Target, the desulfoferrodoxin ferrous iron-binding domain-containing protein of Methermicoccus shengliensis: MVDAVLKKVNRPTGELNDFQKKHIPVIDAPERVRADEAFEVSVTVGEWVKHPNELGHFIEWIELYCGDVLLTRADLGPVLADPKVVFRIRLDESGTLRAVAKCNLHGVWESTKEIAVE

Starting binder, an antibody Fv: VH: QVQLQQSGAELVKPGASVKISCKASGVSITDHIINWVKQRPGKGLEWIGQILAKRDLKNYNGKFKGKATLTADKSSSTAYMQLSSLSSEDSAVYFCARSYYSDYTTYLDYWGQGTSVTVSS VL: DIQMTQTTSSLSASLGDRVTISCRASQDIDKYLNWYQQKPDGTVKLLIYYTDKLHSGVPSRFSGSGSGTDYSLTISNLEQEDIATYFCQQQYKSPYTFGGGTKLEIK

The predicted pose of the binder on its target:
């Protein structure tokens, strides 16, 4: 179990268990935005079941992509930084937002959300 | 086999300081989080704080900031807690305990035997 | 800080009984609740973690349940060795607070 979660980017689907709910990033973003107009995207790890935030067990970073393009990244320290970040971005084409987060013990986790640009 | 051995009982005067040790055997302390817990008779357990020696990181219960200071010596595999400005409320048994990180939650899997501190006038 | 309340400080029961010890958190702790046993000689060990998961080597007569703010430890078929004080601890948010304890005595 532990080795498997460390060897891949975890992208669970369907009905999630508590371990998966703790790790999957949750994207809060508009479904539609205007091209080149700034908007906010919120990414939270532990939205459904809280992820630990302890000296030896915490979320190290959150990245936001559109398709294969890295848009922004937040590095988080243990204890003092909760794993919720608001990014302000712009897009010129519709695409797939991808939120990627790393737990220092349990690997890398990804979720996606489609966004339309008008 | 992992063992946490604490220093012996202390009898101290009000206003003094005391330093309690917690020596790990069977493992190196440097890769582990060592927690400290206070137990007064009839008051249950109070979590004081924790230290990760490898990175010199500490997390304190706010009630014990200024009272407790956590340190560690990597070469001797020993964690320490210093209690300052002692008063009768500090009379208690103090435990050290190691954090274990399971897939579901963190818990304290190995506990020291406890160190009794008595503050007397 | 999250307060953990064990309203029953002392409990007496007979051998073979089923006993339930309650623990209430001052806010939702997402099942981050551990149970510890302290024997009369002062030694402490983990019984149950994450509400209902039995730690290795703990007899199956121990079980845990709960969600949200309300949690319980159940000991079925009570034995002499179960004389101890039982503490809950939340691991949801620092400081990782304990309940006041429930002392179990057997008549």
């Amino acid at each position: 179990m532990v080795d498997a979660v460390l060897k891949k980017v975890n992208r669970p689907t369907g009905e999630l268990n508590d371990f998966q709910k703790k790790h999957i990033p949750v994207i809060d973003a508009p479904e539609r935005v205007r091209a080149d107009e700034a908007f906010e995207v919120s990414v939270t790890v532990g939205e459904w079941v809280k992820h630990p935030n302890e000296l030896g067990h915490f979320i190290e970073w959150i990245e936001l992509y559109c398709g294969d393009v890295l848009l922004t990244r937040a590095d988080l320290g243990p204890v003092l930084a909760d794993p919720k970040v608001v990014f302000r971005i712009r897009l010129d084409e519709s695409g797939t937002l991808r939120a990627v987060a790393k737990c220092n013990l349990h690997g890398v986790w990804e979720s996606t959300k489609e966004i339309a640009v008008e | 086999q992992v063992q946490l051995q604490q220093s012996g009982a202390e009898l101290v005067k009000p206003g003094a300081s005391v330093k309690i040790s917690c020596k790990a055997s069977g493992v190196s302390i440097t890769d582990h989080i060592i927690n400290w817990v206070k137990q007064r008779p009839g008051k249950g357990l109070e979590w004081i704080g924790q230290i990760l020696a490898k990175r010199d990181l500490k997390n304190y219960n706010g009630k014990f900031k200024g009272k407790a200071t956590l340190t560690a010596d990597k070469s001797s595999s020993t964690a320490y807690m210093q209690l300052s400005s002692l008063s009768s409320e500090d009379s208690a048994v103090y435990f050290c305990a190691r954090s274990y990180y399971s897939d579901y939650t963190t818990y304290l899997d190995y506990w020291g035997q406890g160190t009794s501190v008595t503050v007397s006038s | 800080d999250i307060q953990m309340t064990q309203t029953t400080s002392s409990l007496s029961a007979s051998l073979g009984d089923r006993v339930t010890i309650s623990c209430r958190a001052s806010q939702d702790i997402d099942k981050y609740l551990n149970w510890y046993q302290q024997k009369p000689d002062g030694t402490v060990k983990l019984l149950i973690y994450y509400t209902d998961k039995l730690h290795s080597g703990v007899p199956s007569r121990f079980s845990g349940s709960g969600s949200g703010t309300d949690y319980s430890l159940t000991i079925s078929n009570l034995e002499q060795e179960d004389i101890a004080t039982y503490f809950c601890q939340q691991q949801y948010k620092s400081p990782y607070t304990f309940g006041g304890g429930t002392k179990l005595e057997i008549k």

The site centers on the target loop from V49 to F58, which offers charged side chains at K50 and E54 and a hydrophobic one at L55. Around it lie the target's helical F19 and K22, loop residues V79, D82, N104 and L105, and strand residue H106. Binder residues are marked VH or VL and numbered sequentially along each chain, not by an antibody scheme.

Structures and outcomes are all computed rather than measured, with each change judged by how a model rates the interface. Every trial modifies the best design so far, called the parent, and is compared with it.

Problem, trial 1. What does VH N59W/Y101K/T106S with VL Y50I do to the starting design?

Solution. Predicted affinity falls sharply, and the variant has no reliable pose. In the parent, VH Y101 rests against target G56, H57 and L105, and VH N59 against target L55. VH T106 hydrogen-bonds to target E54, and VL Y50 to target D18. Lysine cannot supply a flat ring, isoleucine has no hydroxyl, and tryptophan may be too bulky, while serine at least keeps threonine's hydroxyl. The causes cannot be separated, and the parent stays.

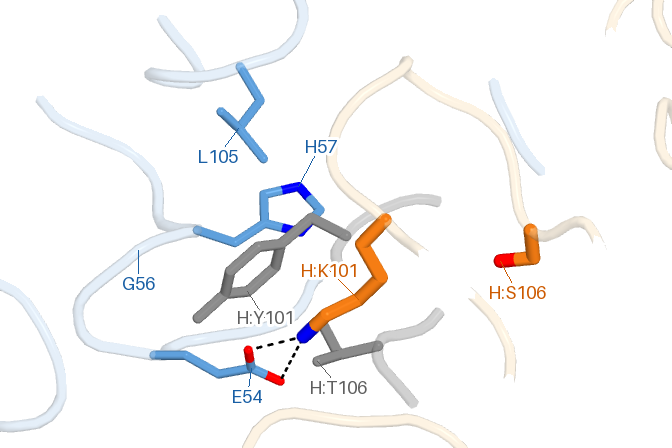
VH Y101K/T106S near target E54, G56, H57 and L105, with old side chains gray, new ones orange and target residues blue. These views use one predicted model apiece and draw its polar contacts as dashes; only those that persist from model to model count as bonds in the text.

Problem, trial 2. How does VH L57D/S102N/Y104L with VL Y50D fare?

Solution. The set is dropped after a large fall in predicted affinity, with no dependable model of the complex. VH L57D puts a charge where leucine packs against target L55, and VL Y50D turns the hydrogen-bond partner of target D18 into another acid. Both are plausible costs. VH Y104 holds target K22 through its backbone, which leucine could also do, and VH S102 only grazes target H106.

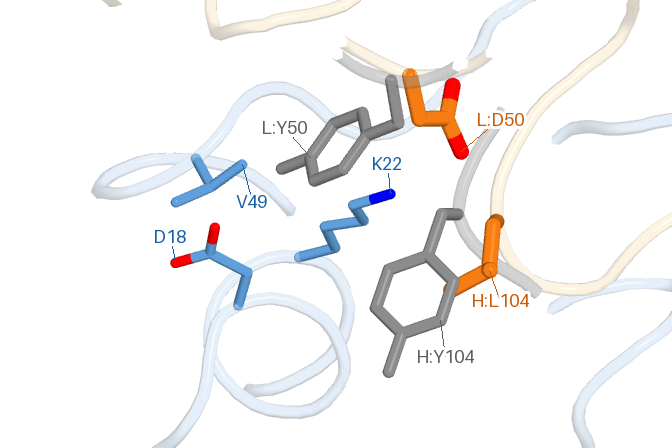
VH Y104L and VL Y50D, laid onto the parent's pose, with target D18, K22 and V49.

Problem, trial 3. What follows from VH D103P with VL Y32F/Q91K?

Solution. Predicted affinity falls steeply, so the parent is unchanged. VL Y32 lies against target K50 and P52 and hydrogen-bonds to target K22 and the K50 backbone; phenylalanine keeps the ring but lacks the hydroxyl. Proline restricts the backbone where VH D103 meets target F19. Lysine looks chemically suitable in place of VL Q91, which hydrogen-bonds to target E54. With no trustworthy pose, the reason for the loss remains open.

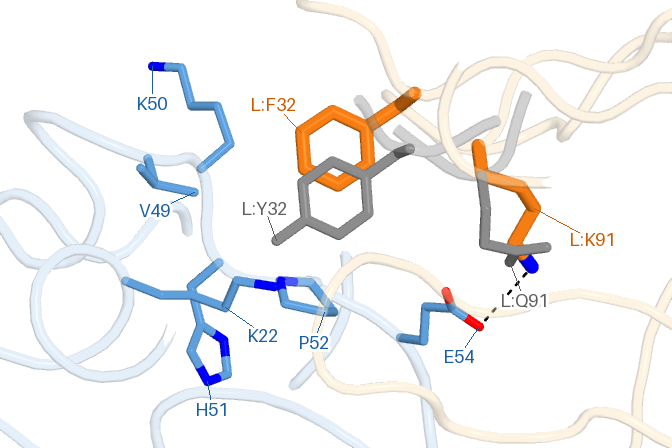
VL Y32F/Q91K among target K22, V49, K50, H51, P52 and E54.

Problem, trial 4. Where does VH Q50V/S102L/D103Q leave the design?

Solution. It ends far below the parent in predicted affinity, cannot be placed with confidence and is set aside. VH Q50 packs against target L55, and valine, though greasier, may be too short to reach. The other replacements enlarge neighboring CDR-H3 residues beside target H106 and F19, which could crowd the loop.

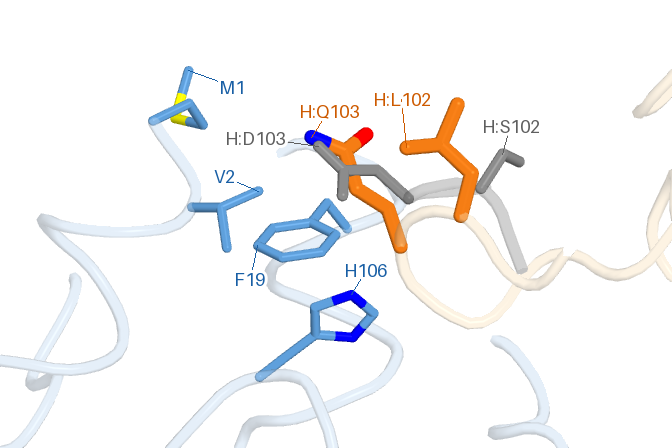
VH S102L/D103Q, laid onto the parent's pose, with target M1, V2, F19 and H106.

Problem, trial 5. What is the effect of VH Q50R/Y101S with VL Y92Q/Y96K?

Solution. A large fall in predicted affinity leaves the starting design as parent. The set strips away the rings of VH Y101, VL Y92 and VL Y96, which cover target G56, H57 and L105, target K50, and target E54, respectively. It also brings a charged arginine next to target L55. So much lost packing could account for the result, though no credible pose is available to check.

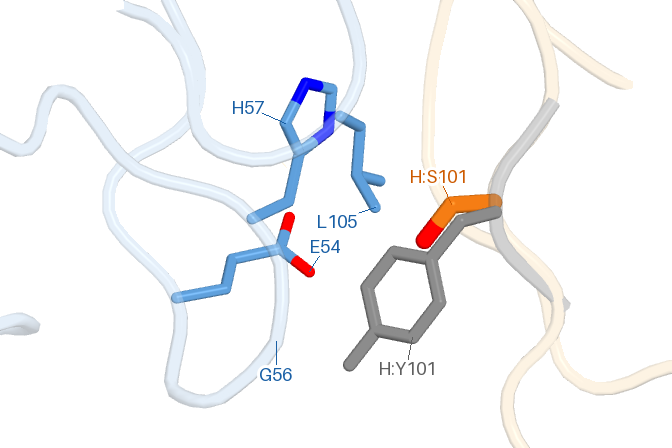
VH Y101S, laid onto the parent's pose, with target E54, G56, H57 and L105.

Problem, trial 6. What happens with VH Y104D/T106S and VL D30Y?

Solution. Predicted affinity rises, and this variant becomes the parent. VH D104 keeps the backbone hydrogen bond to target K22 and adds a salt bridge to that lysine. VH S106 still hydrogen-bonds to target E54. VL Y30 gives up the aspartate's bond to the target K50 backbone and packs against K50 instead, a natural role for a ring beside lysine's long hydrocarbon stem.

Meanwhile VL K31 and Y50 lose their links to target D18, and VL Y32 its bond to target K22. The new salt bridge and packing appear to outweigh these losses, but the credit belongs to the set.

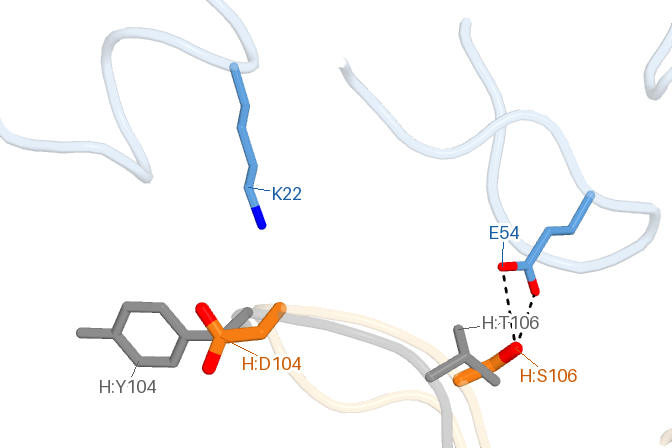
VH Y104D/T106S beside target K22 and E54.

Problem, trial 7. How does the new parent respond to VH N59G/S106P with VL Y32G?

Solution. Its predicted affinity falls a long way, no convincing pose emerges, and the replacements are discarded. The glycines remove side chains that lie against target L55 (VH N59) and target K50 and P52 (VL Y32). Proline at VH 106 has neither a hydroxyl nor a backbone NH to offer target E54. Each replacement plausibly takes something useful away.

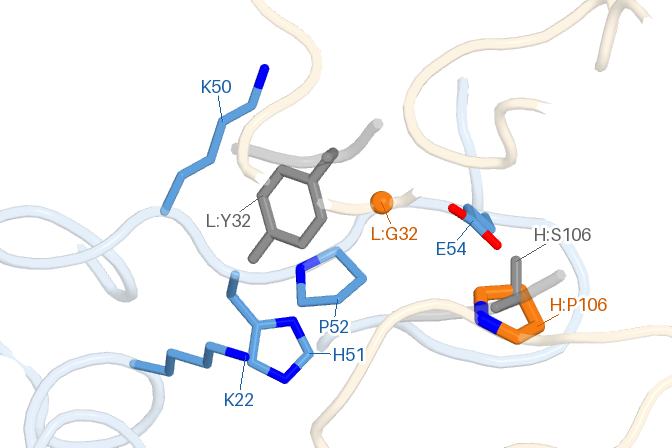
VL Y32G and VH S106P with target K22, K50, H51, P52 and E54.

Problem, trial 8. What comes of VH I33D/D103P/T105G with VL K93R?

Solution. Predicted affinity rises, and all four replacements carry forward. VL R93 forms a salt bridge with target D82, where lysine has no steady contact. VH P103 gives up the aspartate's hydrogen bond to target H106 but packs against both F19 and H106, and its backbone takes over the bond to target K22 from VH D104. VH S102 and S106 gain backbone bonds to target H57 and E54, respectively.

Proline's rigidity and glycine's freedom may together settle CDR-H3, although VH G105 itself only brushes the target. The gain comes despite VH D33 largely losing isoleucine's contact with target L55, and VH Y101 leaving target L105.

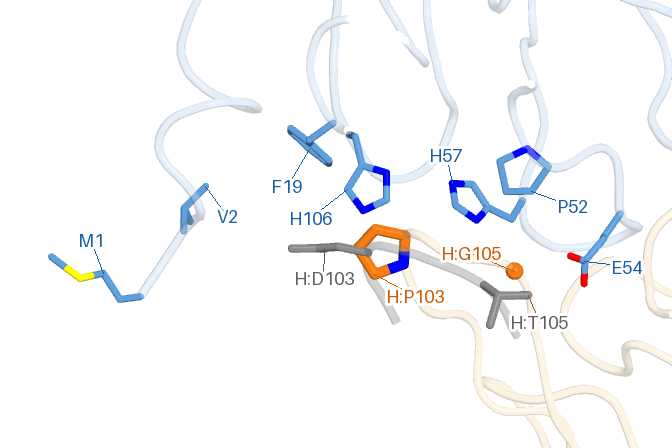
VH D103P/T105G with target M1, V2, F19, P52, E54, H57 and H106.

Problem, trial 9. What does VH L52R/S102L/G105L with VL S94A produce?

Solution. Predicted affinity falls heavily, the pose is uncertain, and the parent stands. VH L52R replaces hydrophobic packing on target L55 with a long, charged side chain. Leucines at VH 102 and 105 add bulk that may disturb CDR-H3, including the backbone bond from S102 to target H57. VL S94A looks milder, since that serine scarcely reaches target V79.

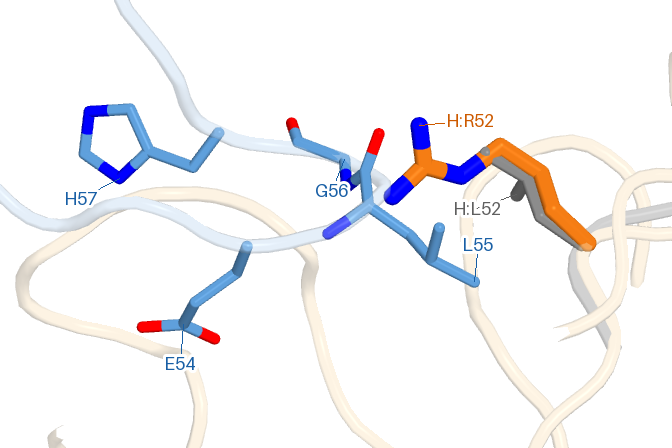
VH L52R, laid onto the parent's pose, with target E54, L55, G56 and H57.

Problem, trial 10. How does VH L57P/Y101S/D104Q with VL Y30D compare with the parent?

Solution. It is much lower in predicted affinity and is not kept. There is no reliable pose, but the parent shows what is at stake. VH Y101 packs on target E54, G56 and H57 and hydrogen-bonds to the G56 backbone, a reach serine lacks. Neutral glutamine cannot maintain the VH D104 salt bridge to target K22. The set also removes the VL Y30 ring from target K50 and the VH L57 side chain from target L55.

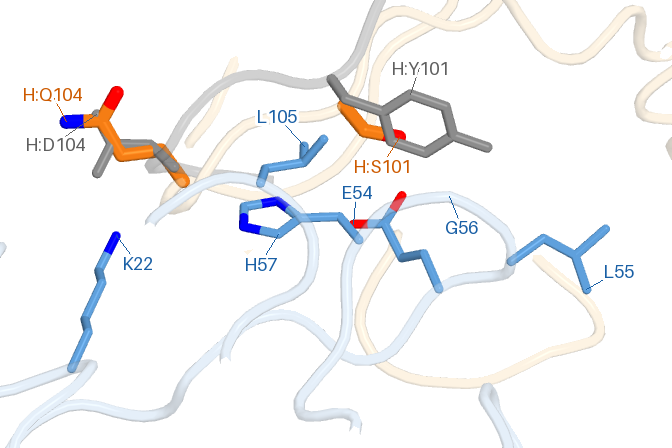
VH Y101S/D104Q, laid onto the parent's pose, with target K22, E54, L55, G56, H57 and L105.

Problem, trial 11. What does VL Y32F do alone?

Solution. Predicted affinity rises, and F32 joins the parent. The hydrogen bond to the target K50 backbone disappears, while the ring still packs against K50 and P52. Elsewhere, VH Y101 trades its contact with target E54 for one with L105. This isolated replacement shows that the hydroxyl is dispensable in this parent. One possible reason is that its bond does not repay the cost of shedding water.

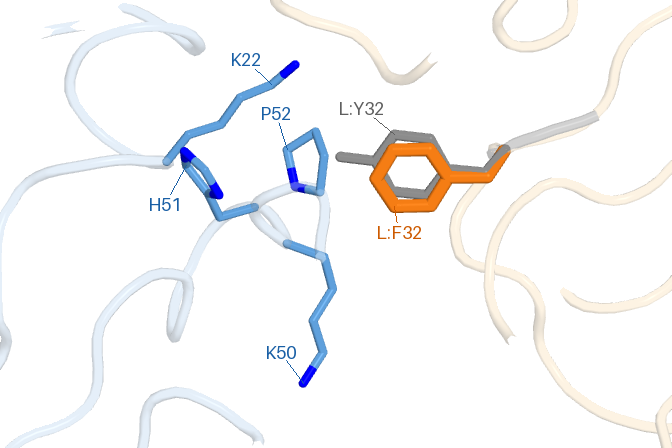
VL Y32F beside target K22, K50, H51 and P52.

Problem, trial 12. What results from VH N59L/S99G/L108F with VL Q91K?

Solution. The set is adopted, because predicted affinity rises. VH L59 keeps the contact with target L55 and extends it to V79, matching one hydrophobic surface to another. VL K91 forms a salt bridge with target E54, which glutamine by now hardly touches. Neither VH 99 nor VH 108 has a steady target contact before or after, so any effect there is probably indirect. On the other side, VH D33 now sits near the like-charged target E54, and VH Y101 leaves target L105.

The parent now contains VH D103P and VL Y32F/Q91K, the very set that lowers predicted affinity in trial 3. Their value evidently depends on the surrounding sequence.

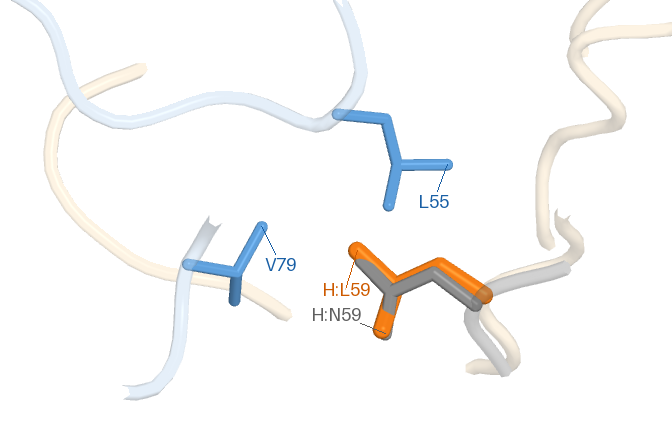
VH N59L beside target L55 and V79.

Problem, trial 13. What does VL Y50L do by itself?

Solution. Predicted affinity falls, so tyrosine stays. VL Y50 only skims target K22 and V49, and leucine makes no steady contact. Larger changes appear elsewhere: VH D104 loses its salt bridge to target K22, and VH S102 its backbone bond to target H57. Renewed packing of VH Y101 on target E54 and relief of the VH D33 charge conflict do not compensate. The tyrosine may help hold CDR-H3 in position.

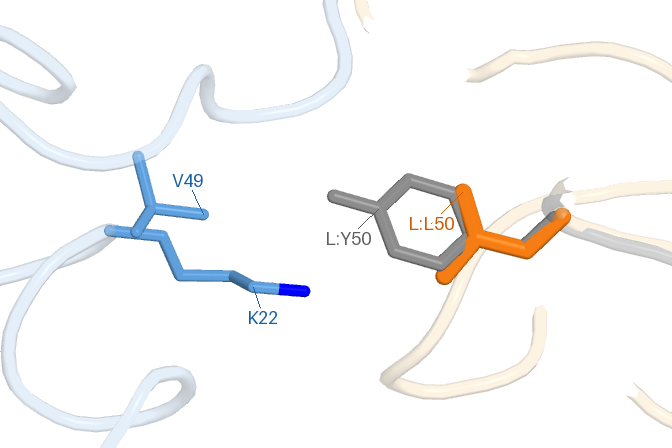
VL Y50L near target K22 and V49.

Problem, trial 14. What is the outcome of VH L57I/S102N/D104Q with VL Y50F?

Solution. Predicted affinity falls sharply, and the parent is retained. VH I57 still packs against target L55, but Q104 loses the salt bridge to target K22, N102 loses the backbone bond to target H57, and VL F50 has no steady contact. VH S106 also loses its backbone bond to target E54, and VH R55 leaves target F58. As in trial 13, VH Y101 regains target E54 and the D33 conflict eases. A loosened CDR-H3 is the likely explanation, though no single replacement can be blamed.

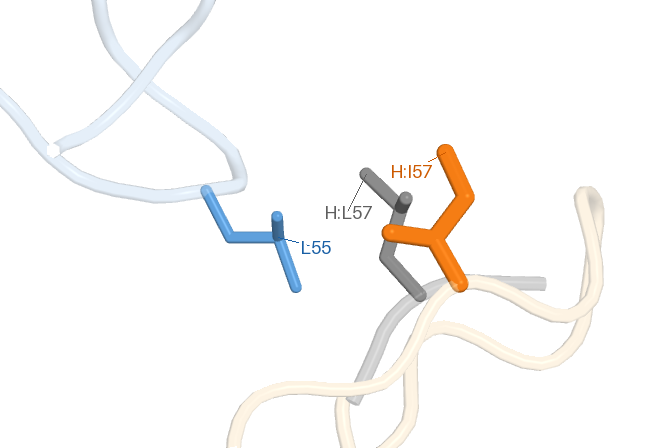
VH L57I beside target L55.

Problem, trial 15. What happens with VH P103Y/S106R and VL K91L/Y92Q?

Solution. There is a steep fall in predicted affinity and no dependable pose, so the set is rejected. Target E54 is deprived of both the VH S106 hydroxyl and the VL K91 charge. Arginine could pair with it in principle, but may not fit where serine does. Tyrosine replaces the compact proline against target F19 and H106, while VL Y92Q alters only a faint contact with target K50.

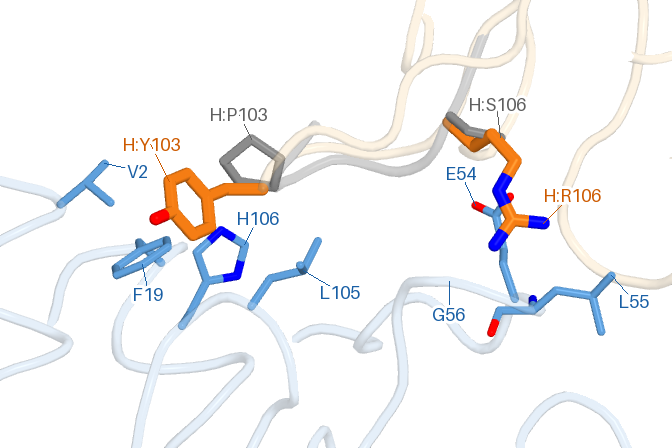
VH P103Y/S106R, laid onto the parent's pose, with target V2, F19, E54, L55, G56, L105 and H106.

The best design overall comes from trial 12 and combines VH I33D/N59L/S99G/D103P/Y104D/T105G/T106S/L108F with VL D30Y/Y32F/Q91K/K93R. Its predicted affinity is far above that of the start, and its interface is confidently modelled.

Final sequence: VH: QVQLQQSGAELVKPGASVKISCKASGVSITDHDINWVKQRPGKGLEWIGQILAKRDLKLYNGKFKGKATLTADKSSSTAYMQLSSLSSEDSAVYFCARGYYSPDGSYFDYWGQGTSVTVSS VL: DIQMTQTTSSLSASLGDRVTISCRASQDIYKFLNWYQQKPDGTVKLLIYYTDKLHSGVPSRFSGSGSGTDYSLTISNLEQEDIATYFCQQKYRSPYTFGGGTKLEIK

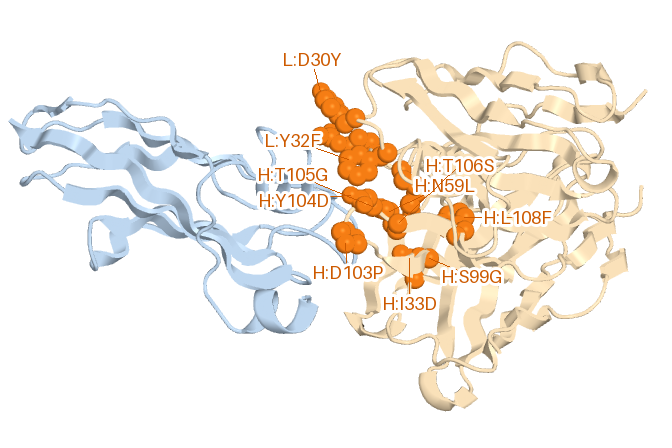
The whole final complex, with the target pale blue, the binder pale orange and side chains that differ from the start as orange spheres.

For this target, the predictions favor complementary charges: aspartate at VH 104 for target K22, lysine at VL 91 for target E54, and arginine at VL 93 for target D82. They favor uncharged packing around target L55 from VH Q50, L52, L57 and L59, and rings at VL 30 and 32 against target K50, with F32 also covering P52. In CDR-H3, they favor VH Y101 on target G56 and H57, P103 against target F19 and H106, and small residues at 102, 105 and 106, the last with a hydroxyl for target E54.

The predictions disfavor sets that remove these rings, add bulk at the small CDR-H3 positions, neutralize VH D104 or put charge at VH 50, 52 or 57. VH D33 arrives in an improving set, but its closeness to target E54 makes it a doubtful feature to copy. Only two preferences rest on isolated replacements, phenylalanine over tyrosine at VL 32 and tyrosine over leucine at VL 50; the rest are inferred from combinations and may change with the surrounding sequence.